Client: My target is a LysR family transcriptional regulator from Pseudomonadota: MPGSDKATEIRPRPMQPSSIDPTLLRSFCAVAETGSFTRAAQGVHLTQSTVSQQIRRLEEQMGCTLLDRSGRHVECTLEGERLLAYAQRILALMDEAVEQLAGATEAVLRIGVPEDFAGHALMPALGALARSQPQLRLELTSGLSQAIWQQLQAGELDLAIVKQRSGSTPGMARWPEPLAWIDSARHPCHGMDPLPLVVFPQGGLYRSEMTHALDAAGRRWRLAYVSASLASLEAAVEQGLGISLLPRRLVGPGHRLLDGMAGFAPVPDVEVALHVRAPLSAPGRRLAERLSEVCEALLSPAAGEA

My starting design is this 70-residue minibinder: SKLYEEFQRLIKELKEIASKKDMAVVHGIDLKDGKLYANILVFDEKGKIKKRYPDLKSLEELRKVIEEYK

Here is the predicted structure of the unmutated complex.
Amino acid sequence: MPGSDKATEIRPRPMQPSSIDPTLLRSFCAVAETGSFTRAAQGVHLTQSTVSQQIRRLEEQMGCTLLDRSGRHVECTLEGERLLAYAQRILALMDEAVEQLAGATEAVLRIGVPEDFAGHALMPALGALARSQPQLRLELTSGLSQAIWQQLQAGELDLAIVKQRSGSTPGMARWPEPLAWIDSARHPCHGMDPLPLVVFPQGGLYRSEMTHALDAAGRRWRLAYVSASLASLEAAVEQGLGISLLPRRLVGPGHRLLDGMAGFAPVPDVEVALHVRAPLSAPGRRLAERLSEVCEALLSPAAGEA
Amino acid sequence: SKLYEEFQRLIKELKEIASKKDMAVVHGIDLKDGKLYANILVFDEKGKIKKRYPDLKSLEELRKVIEEYK
Repeated sequence: MPGSDKATEIRPRPMQPSSIDPTLLRSFCAVAETGSFTRAAQGVHLTQSTVSQQIRRLEEQMGCTLLDRSGRHVECTLEGERLLAYAQRILALMDEAVEQLAGATEAVLRIGVPEDFAGHALMPALGALARSQPQLRLELTSGLSQAIWQQLQAGELDLAIVKQRSGSTPGMARWPEPLAWIDSARHPCHGMDPLPLVVFPQGGLYRSEMTHALDAAGRRWRLAYVSASLASLEAAVEQGLGISLLPRRLVGPGHRLLDGMAGFAPVPDVEVALHVRAPLSAPGRRLAERLSEVCEALLSPAAGEA
Repeated sequence: SKLYEEFQRLIKELKEIASKKDMAVVHGIDLKDGKLYANILVFDEKGKIKKRYPDLKSLEELRKVIEEYK
């Protein structure tokens, strides 16, 4: 048989499509995409000589030259470019098929979030991911950040958003969460003694910050309303059941800010932090990116302060 | 807010570069003492954490991160 410099002279009978080894296609795509046999070999975890041998075998099977080595970088021939397009589609379908079959043991992504994120804030991101990957099951757990953190450490969650004190465990990403003292706009309670409080259940970060601040100021207080539902707490404050310390971003027109009044000194910001358990699956990585974007949109320091 | 917008623009560029390599970027922008800081976490194509870039305090520092991935 003539050497490779006469490749157009080699016309072996094409193999049937079902007999083409996908390993050859993976090596070919890696070389085409990197322009380098050495980098391609590193990427597919083979030796450079093995990758070179695989490319030669693929070219023999296809009956044409697929890569041009005459320049400084390896480039595709015209036939190589055509094969590359098909090879990429074939390999993507094979990866999809494996994911679908492995999803007879359903692919699951487990996310823990605080109550104020359990509503509509995350749903566009989750929906986009679910639409792009119909086989994916999304499991959202909401609760107090201490419980969410423990579930993440136990390996029960892939991703978590938690509220934490500033300077706590560095997350993958974190944002300041300013708090505000709020009262009803129409039925104010801040002058009552004891102060009626509207709070999350015991163990909530905001509740702890609130009661510590009031104790330090020597103000008497009582628990007037306790709920794990942020929407319920906001409504309770609006209707005059009591005052609260909640994220400033959640203050609405039915509320009144008490910050700056005697006895309601500003409380230090808390942090919202995104934590992940690596390694993340491909959908996990996509979700982590999108969650960071949601958090940025919701929690970013006002751009005008910069 | 112009500095914030420039941070966001560069981060978007980094995410686009990383996406072409099947990598992912998680970010946050923090405000400390009136100054903006970017925090960047990069995942490799296998989902492992490749590198963290905490408290990037200038556009120049963020551009250097981008250059690592071009």

How does it sit on the target?

Consultant: It has no reliably defined position. All structures and outcomes here are computed predictions, not measurements. We compare each mutant with the best design so far, the template.

Client: Take L31I, in the binder's first strand, where no contacts can be assigned. Does it compromise binding?

Consultant: No, predicted binding is about the same. Moving the side chain's branch point leaves the pose unresolved, and the template stays.

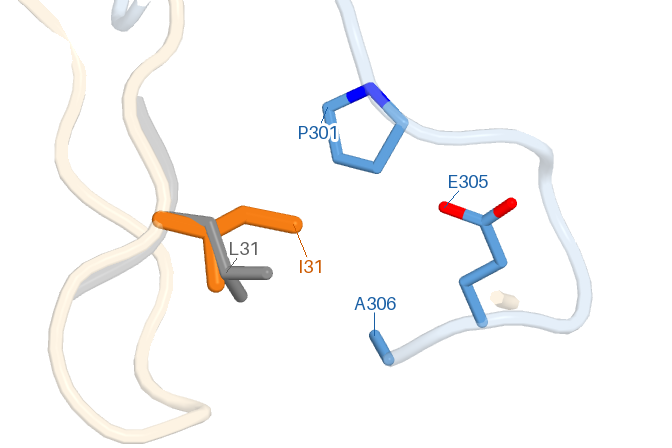
L31I near the target's P301, E305 and A306, with the old side chain gray, the new one orange and target residues blue. Throughout, dashed lines are the polar contacts of just the one model drawn; some don't hold up in repeat predictions, and the text doesn't count them.

Client: H27, in the same strand, also has no known partner. Does H27S leave binding better or worse?

Consultant: Worse, in the prediction. Serine gives up the ring, but with the pose still uncertain, no contact explains the loss.

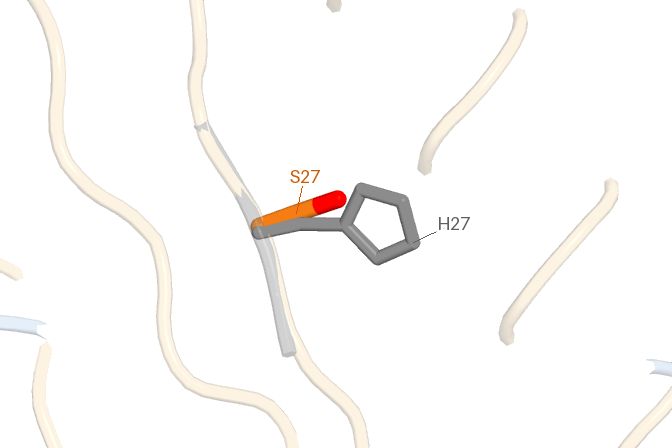
H27S, with the old binder laid onto the new pose and no target residue close enough to draw.

Client: Back at the unplaced L31, is L31H a stronger or weaker binder?

Consultant: Neither, it is modelled about on par. The histidine rests against the target's P176, but that brings no clear benefit, so we keep leucine.

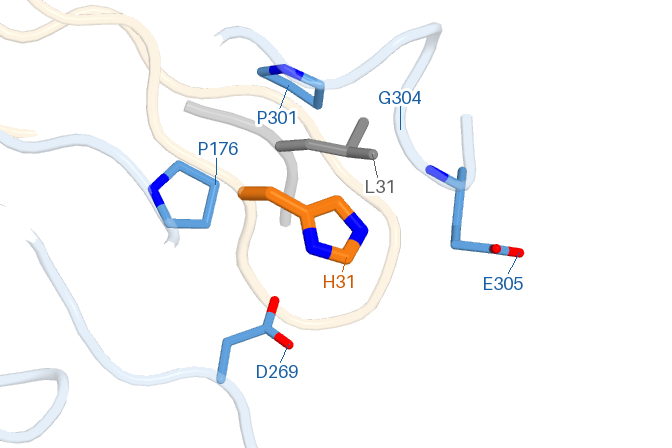
L31H with the target's P176, D269, P301, G304 and E305.

Client: G28 is another first-strand residue without defined contacts. Does G28W tend to improve or spoil binding?

Consultant: The prediction is that it spoils it. Tryptophan may be too bulky for a glycine's place, though no dependable pose emerges to confirm that.

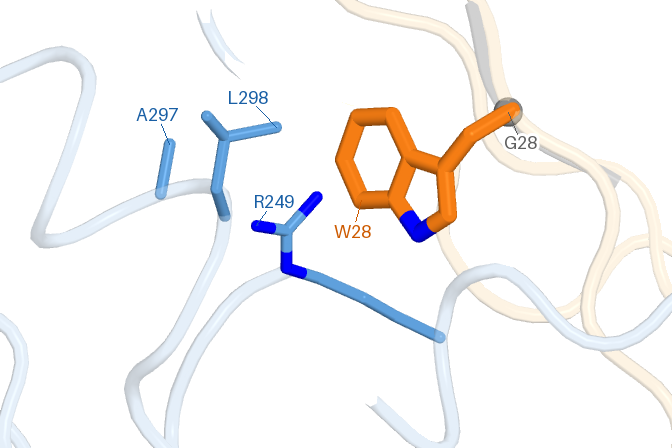
G28W, with the old binder laid onto the new pose, near the target's R249, A297 and L298.

Client: Is binding preserved with L31A, which trims that same leucine to a methyl group?

Consultant: Preserved and improved, as computed. Alanine only brushes the target's P176, P301 and A303, so the gain probably comes from removing bulk and letting the strand settle. L31A enters the template.

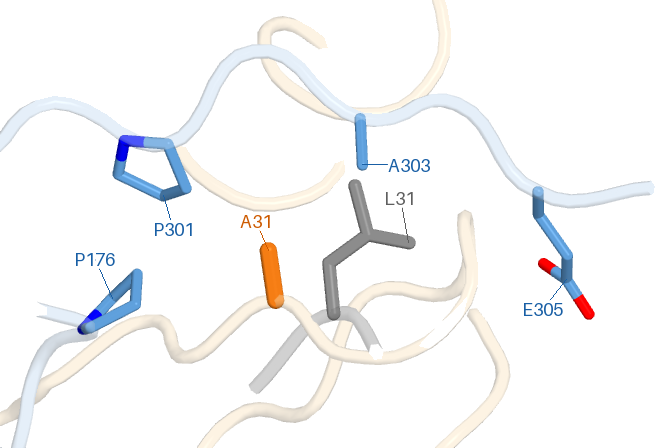
L31A with the target's P176, P301, A303 and E305.

Client: The binder's second-strand L41 grazes the target's G171 and V276. In the loops, its K48 grazes the target's P279, and S58 has no steady contact. Does L41M/K48L/S58R give better affinity?

Consultant: No, predicted affinity is far poorer, and the pose becomes uncertain again. With three changes together, none can be singled out, and all are dropped.

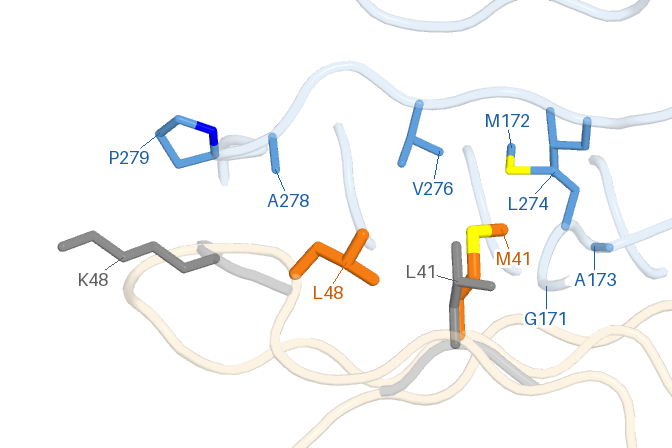
L41M and K48L laid onto the earlier design's pose, near target residues including G171, M172, V276 and P279.

Client: Q8, in the binder's first helix, hydrogen-bonds to the target's E296. Does Q8K compromise binding?

Consultant: It doesn't; it strengthens predicted binding. Lysine makes only slight contact with E296, though its positive charge should suit that acid. Elsewhere, the binder's I29 forms a backbone-to-backbone hydrogen bond with the target's R174, and its N39 also bonds to R174's backbone. Better seating may explain the gain. Q8K is carried forward.

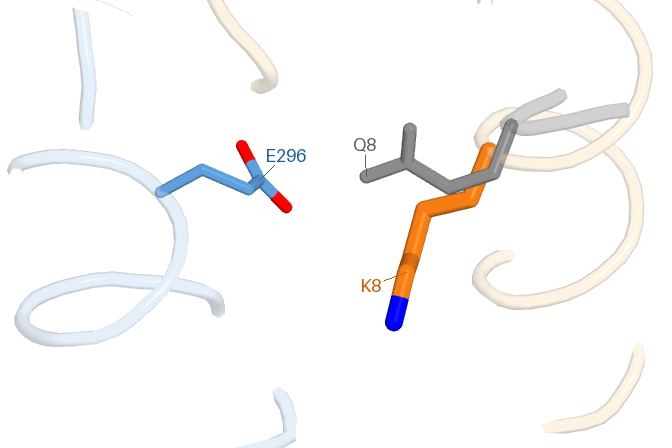
Q8K beside the target's E296.

Client: The binder's Y4, in that helix, hydrogen-bonds to the target's E296 and S300 and lies against both and P301. Its second-strand L36 also leans on P301, and its third-strand P54 skims G171. Is binding better or worse with Y4R/L36P/P54S?

Consultant: Better, by prediction. R4 forms a salt bridge with E296 and rests on S300, P36 has no steady contact, and S54 still skims G171. The binder's K8 now presses on E296, its K15 pairs with E293, and its D30 bonds backbone to backbone with R174. The N39 bond goes, as does a like-charge approach of the binder's K32 to R174. Better charge matching is a plausible reason, but no change is tested alone. All three join the template.

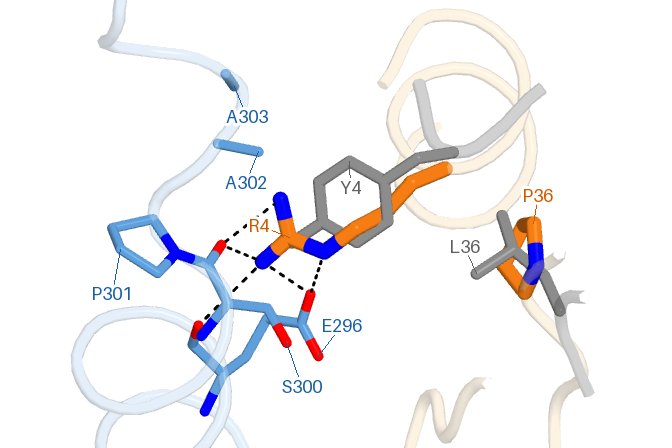
Y4R and L36P with the target's E296, S300, P301, A302 and A303.

Client: The binder's A31 now just brushes the target's P176. Is A31M stronger or weaker?

Consultant: Much weaker, as modelled. Methionine reaches P176 and P301 only lightly, while the neighboring D30 loses its backbone bond to the target's R174 and its packing against W175. The longer side chain probably pushes the strand out of place.

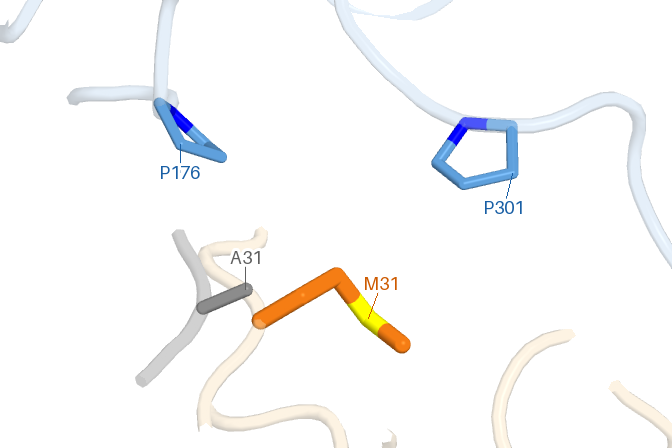
A31M with the target's P176 and P301.

Client: And does A31G, removing the methyl beside P176, improve or spoil binding?

Consultant: It is predicted to spoil it badly. Glycine still grazes P176, but the pose shifts. The binder's D22, M23 and V26 gain contacts with the target's R285, R286 and M172, respectively, while R4 leaves S300, K8 stops packing against E296, and H27 loses its backbone bond to S292. Glycine may make the strand too flexible. Alanine stays, apparently offering restraint without the bulk of leucine, isoleucine, histidine or methionine.

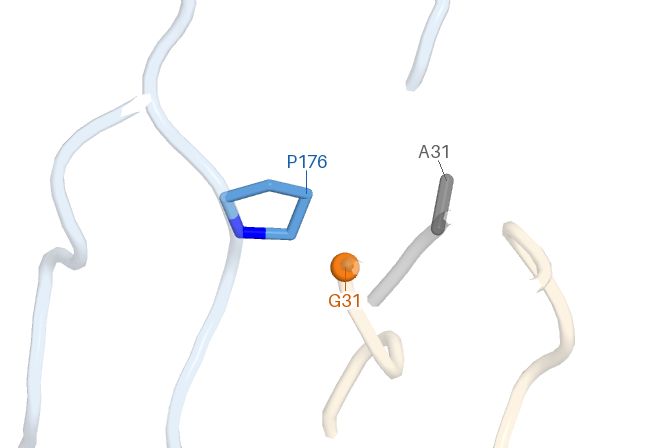
A31G beside the target's P176.

Client: The binder's loop residue G47 makes a backbone-to-backbone hydrogen bond with the target's L280. Is binding preserved in G47F?

Consultant: No, the computed binding is greatly reduced. The binder adopts a different pose, with phenylalanine against the target's A125, A128, L129, R286, L287 and R290, and a backbone bond to R290. The original loop fit probably cannot accommodate the ring, and the new contacts don't compensate.

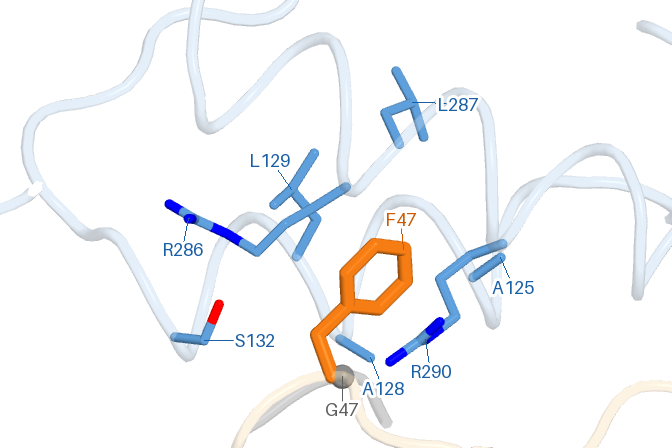
G47F, with the old binder laid onto the new pose, near target residues including A125, L129, R286, L287 and R290.

Client: The binder's H27 hydrogen-bonds to the target's S292 through both backbone and side chain. Does H27Q give better affinity?

Consultant: No, expected affinity is far poorer. Glutamine keeps only the backbone bond. The binder's D22, M23 and V26 gain the same contacts as with A31G, but R4 loses E296 and S300, and K8 no longer packs against E296. Since serine also did worse, the ring may help hold this region in place.

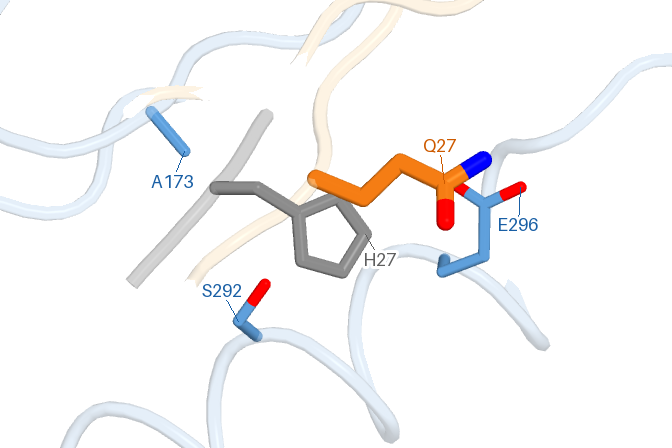
H27Q with the target's A173, S292 and E296.

Client: R52, in the binder's third strand, has only glancing contact with the target's G171. Does R52L compromise binding?

Consultant: Yes, severely in the prediction, and no clear pose remains. So light a contact doesn't explain that. Arginine's charge or hydrogen bonding may matter more than it appears.

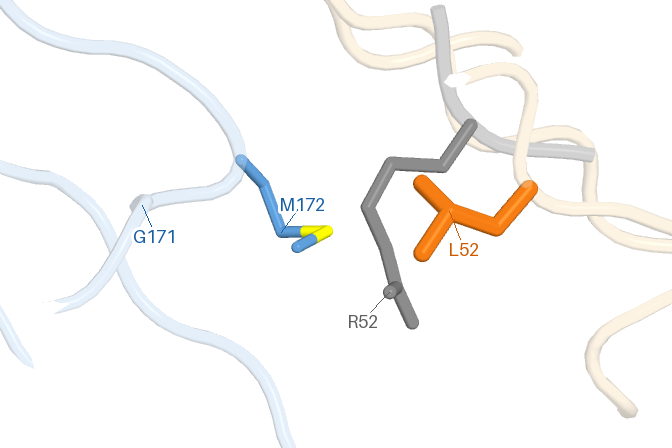
R52L near the target's G171 and M172.

Client: The binder's loop residue K46 skims the target's P279, L280 and R285. Does K46S leave binding better or worse?

Consultant: Neither; predicted binding looks about equal. Serine skims the same residues, suggesting that lysine's length and charge contribute little here. The template is unchanged.

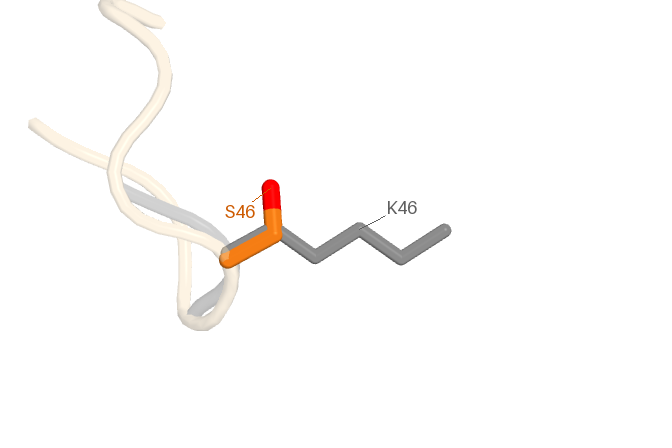
K46S, with no target residue close enough to draw.

Client: Returning to H27 and its two bonds to the target's S292, is H27Y stronger or weaker?

Consultant: Stronger, as modelled. Tyrosine keeps the backbone bond, lies across the target's S292, E293 and E296, and hydrogen-bonds to E293. The binder's K8 gains a salt bridge with E296, though I29 stops packing there. A larger ring with a polar tip seems to cover this helix in a way that serine and glutamine cannot. H27Y enters the template.

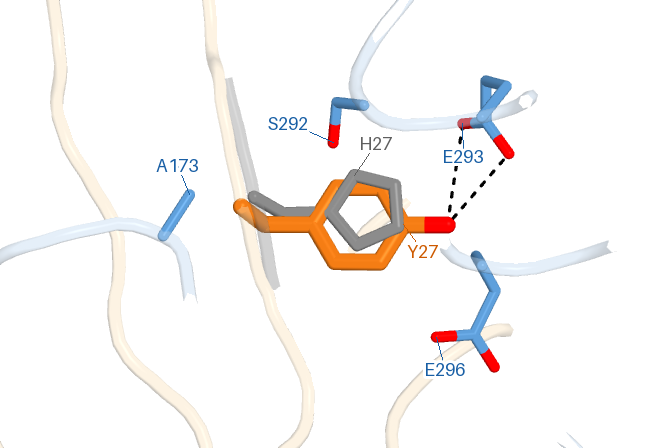
H27Y with the target's A173, S292, E293 and E296.

Client: Does G47N, at the glycine bonded to the target's L280 backbone, improve or spoil binding?

Consultant: It spoils predicted binding badly, leaving no trustworthy pose. With both phenylalanine and asparagine faring poorly, the loop probably needs glycine's small size or backbone freedom.

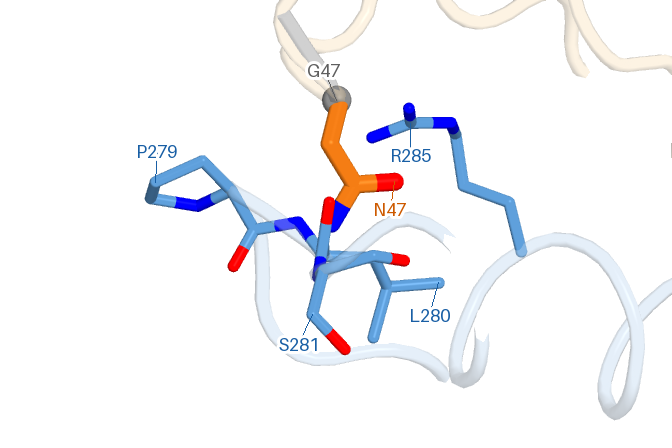
G47N laid onto the earlier design's pose, near the target's P279, L280, S281 and R285.

Client: Which design comes out best overall?

Consultant: Y4R/Q8K/H27Y/L31A/L36P/P54S, with a confidently modelled interface and far better predicted binding than the start: SKLREEFKRLIKELKEIASKKDMAVVYGIDAKDGKPYANILVFDEKGKIKKRYSDLKSLEELRKVIEEYK

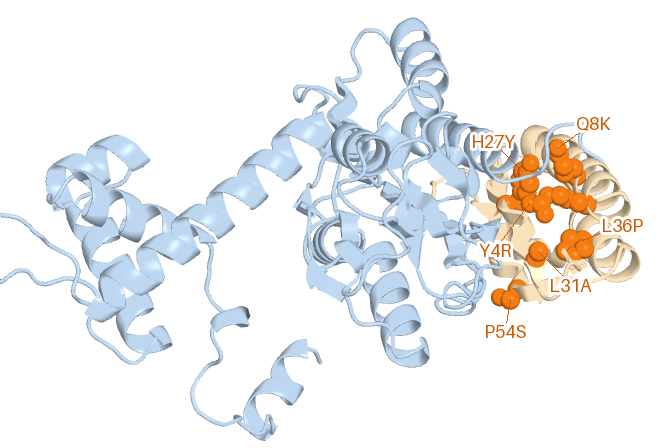
The final complex, with the target pale blue, the binder pale orange and side chains that differ from the start as orange spheres.

Client: So what does this target want from a binder?

Consultant: The predictions favor positive side chains facing its acidic helix, with the binder's R4 and K8 pairing with E296, and K15 with E293. They also favor an aromatic ring with a polar tip at binder position 27, lying along that helix.

The binder's first strand carries much of the rest. A24 and V26 pack around the target's E289, while I29 and D30 bond to the backbone of R174, whose charge pairs with the binder's D30 and D55. The hydrophobic L41, F43 and I49 cover the target's M172, V276, A278 and L280. The binder's G47 bonds to L280's backbone, and its R52 and S54 to G171's. Several of these roles rest on modelled contacts alone.

The predictions favor keeping alanine at binder position 31, glycine at 47 and arginine at 52, while 46 tolerates serine. They argue against bulk or glycine at 31, serine or glutamine at 27, tryptophan at 28, and added side chains at 47.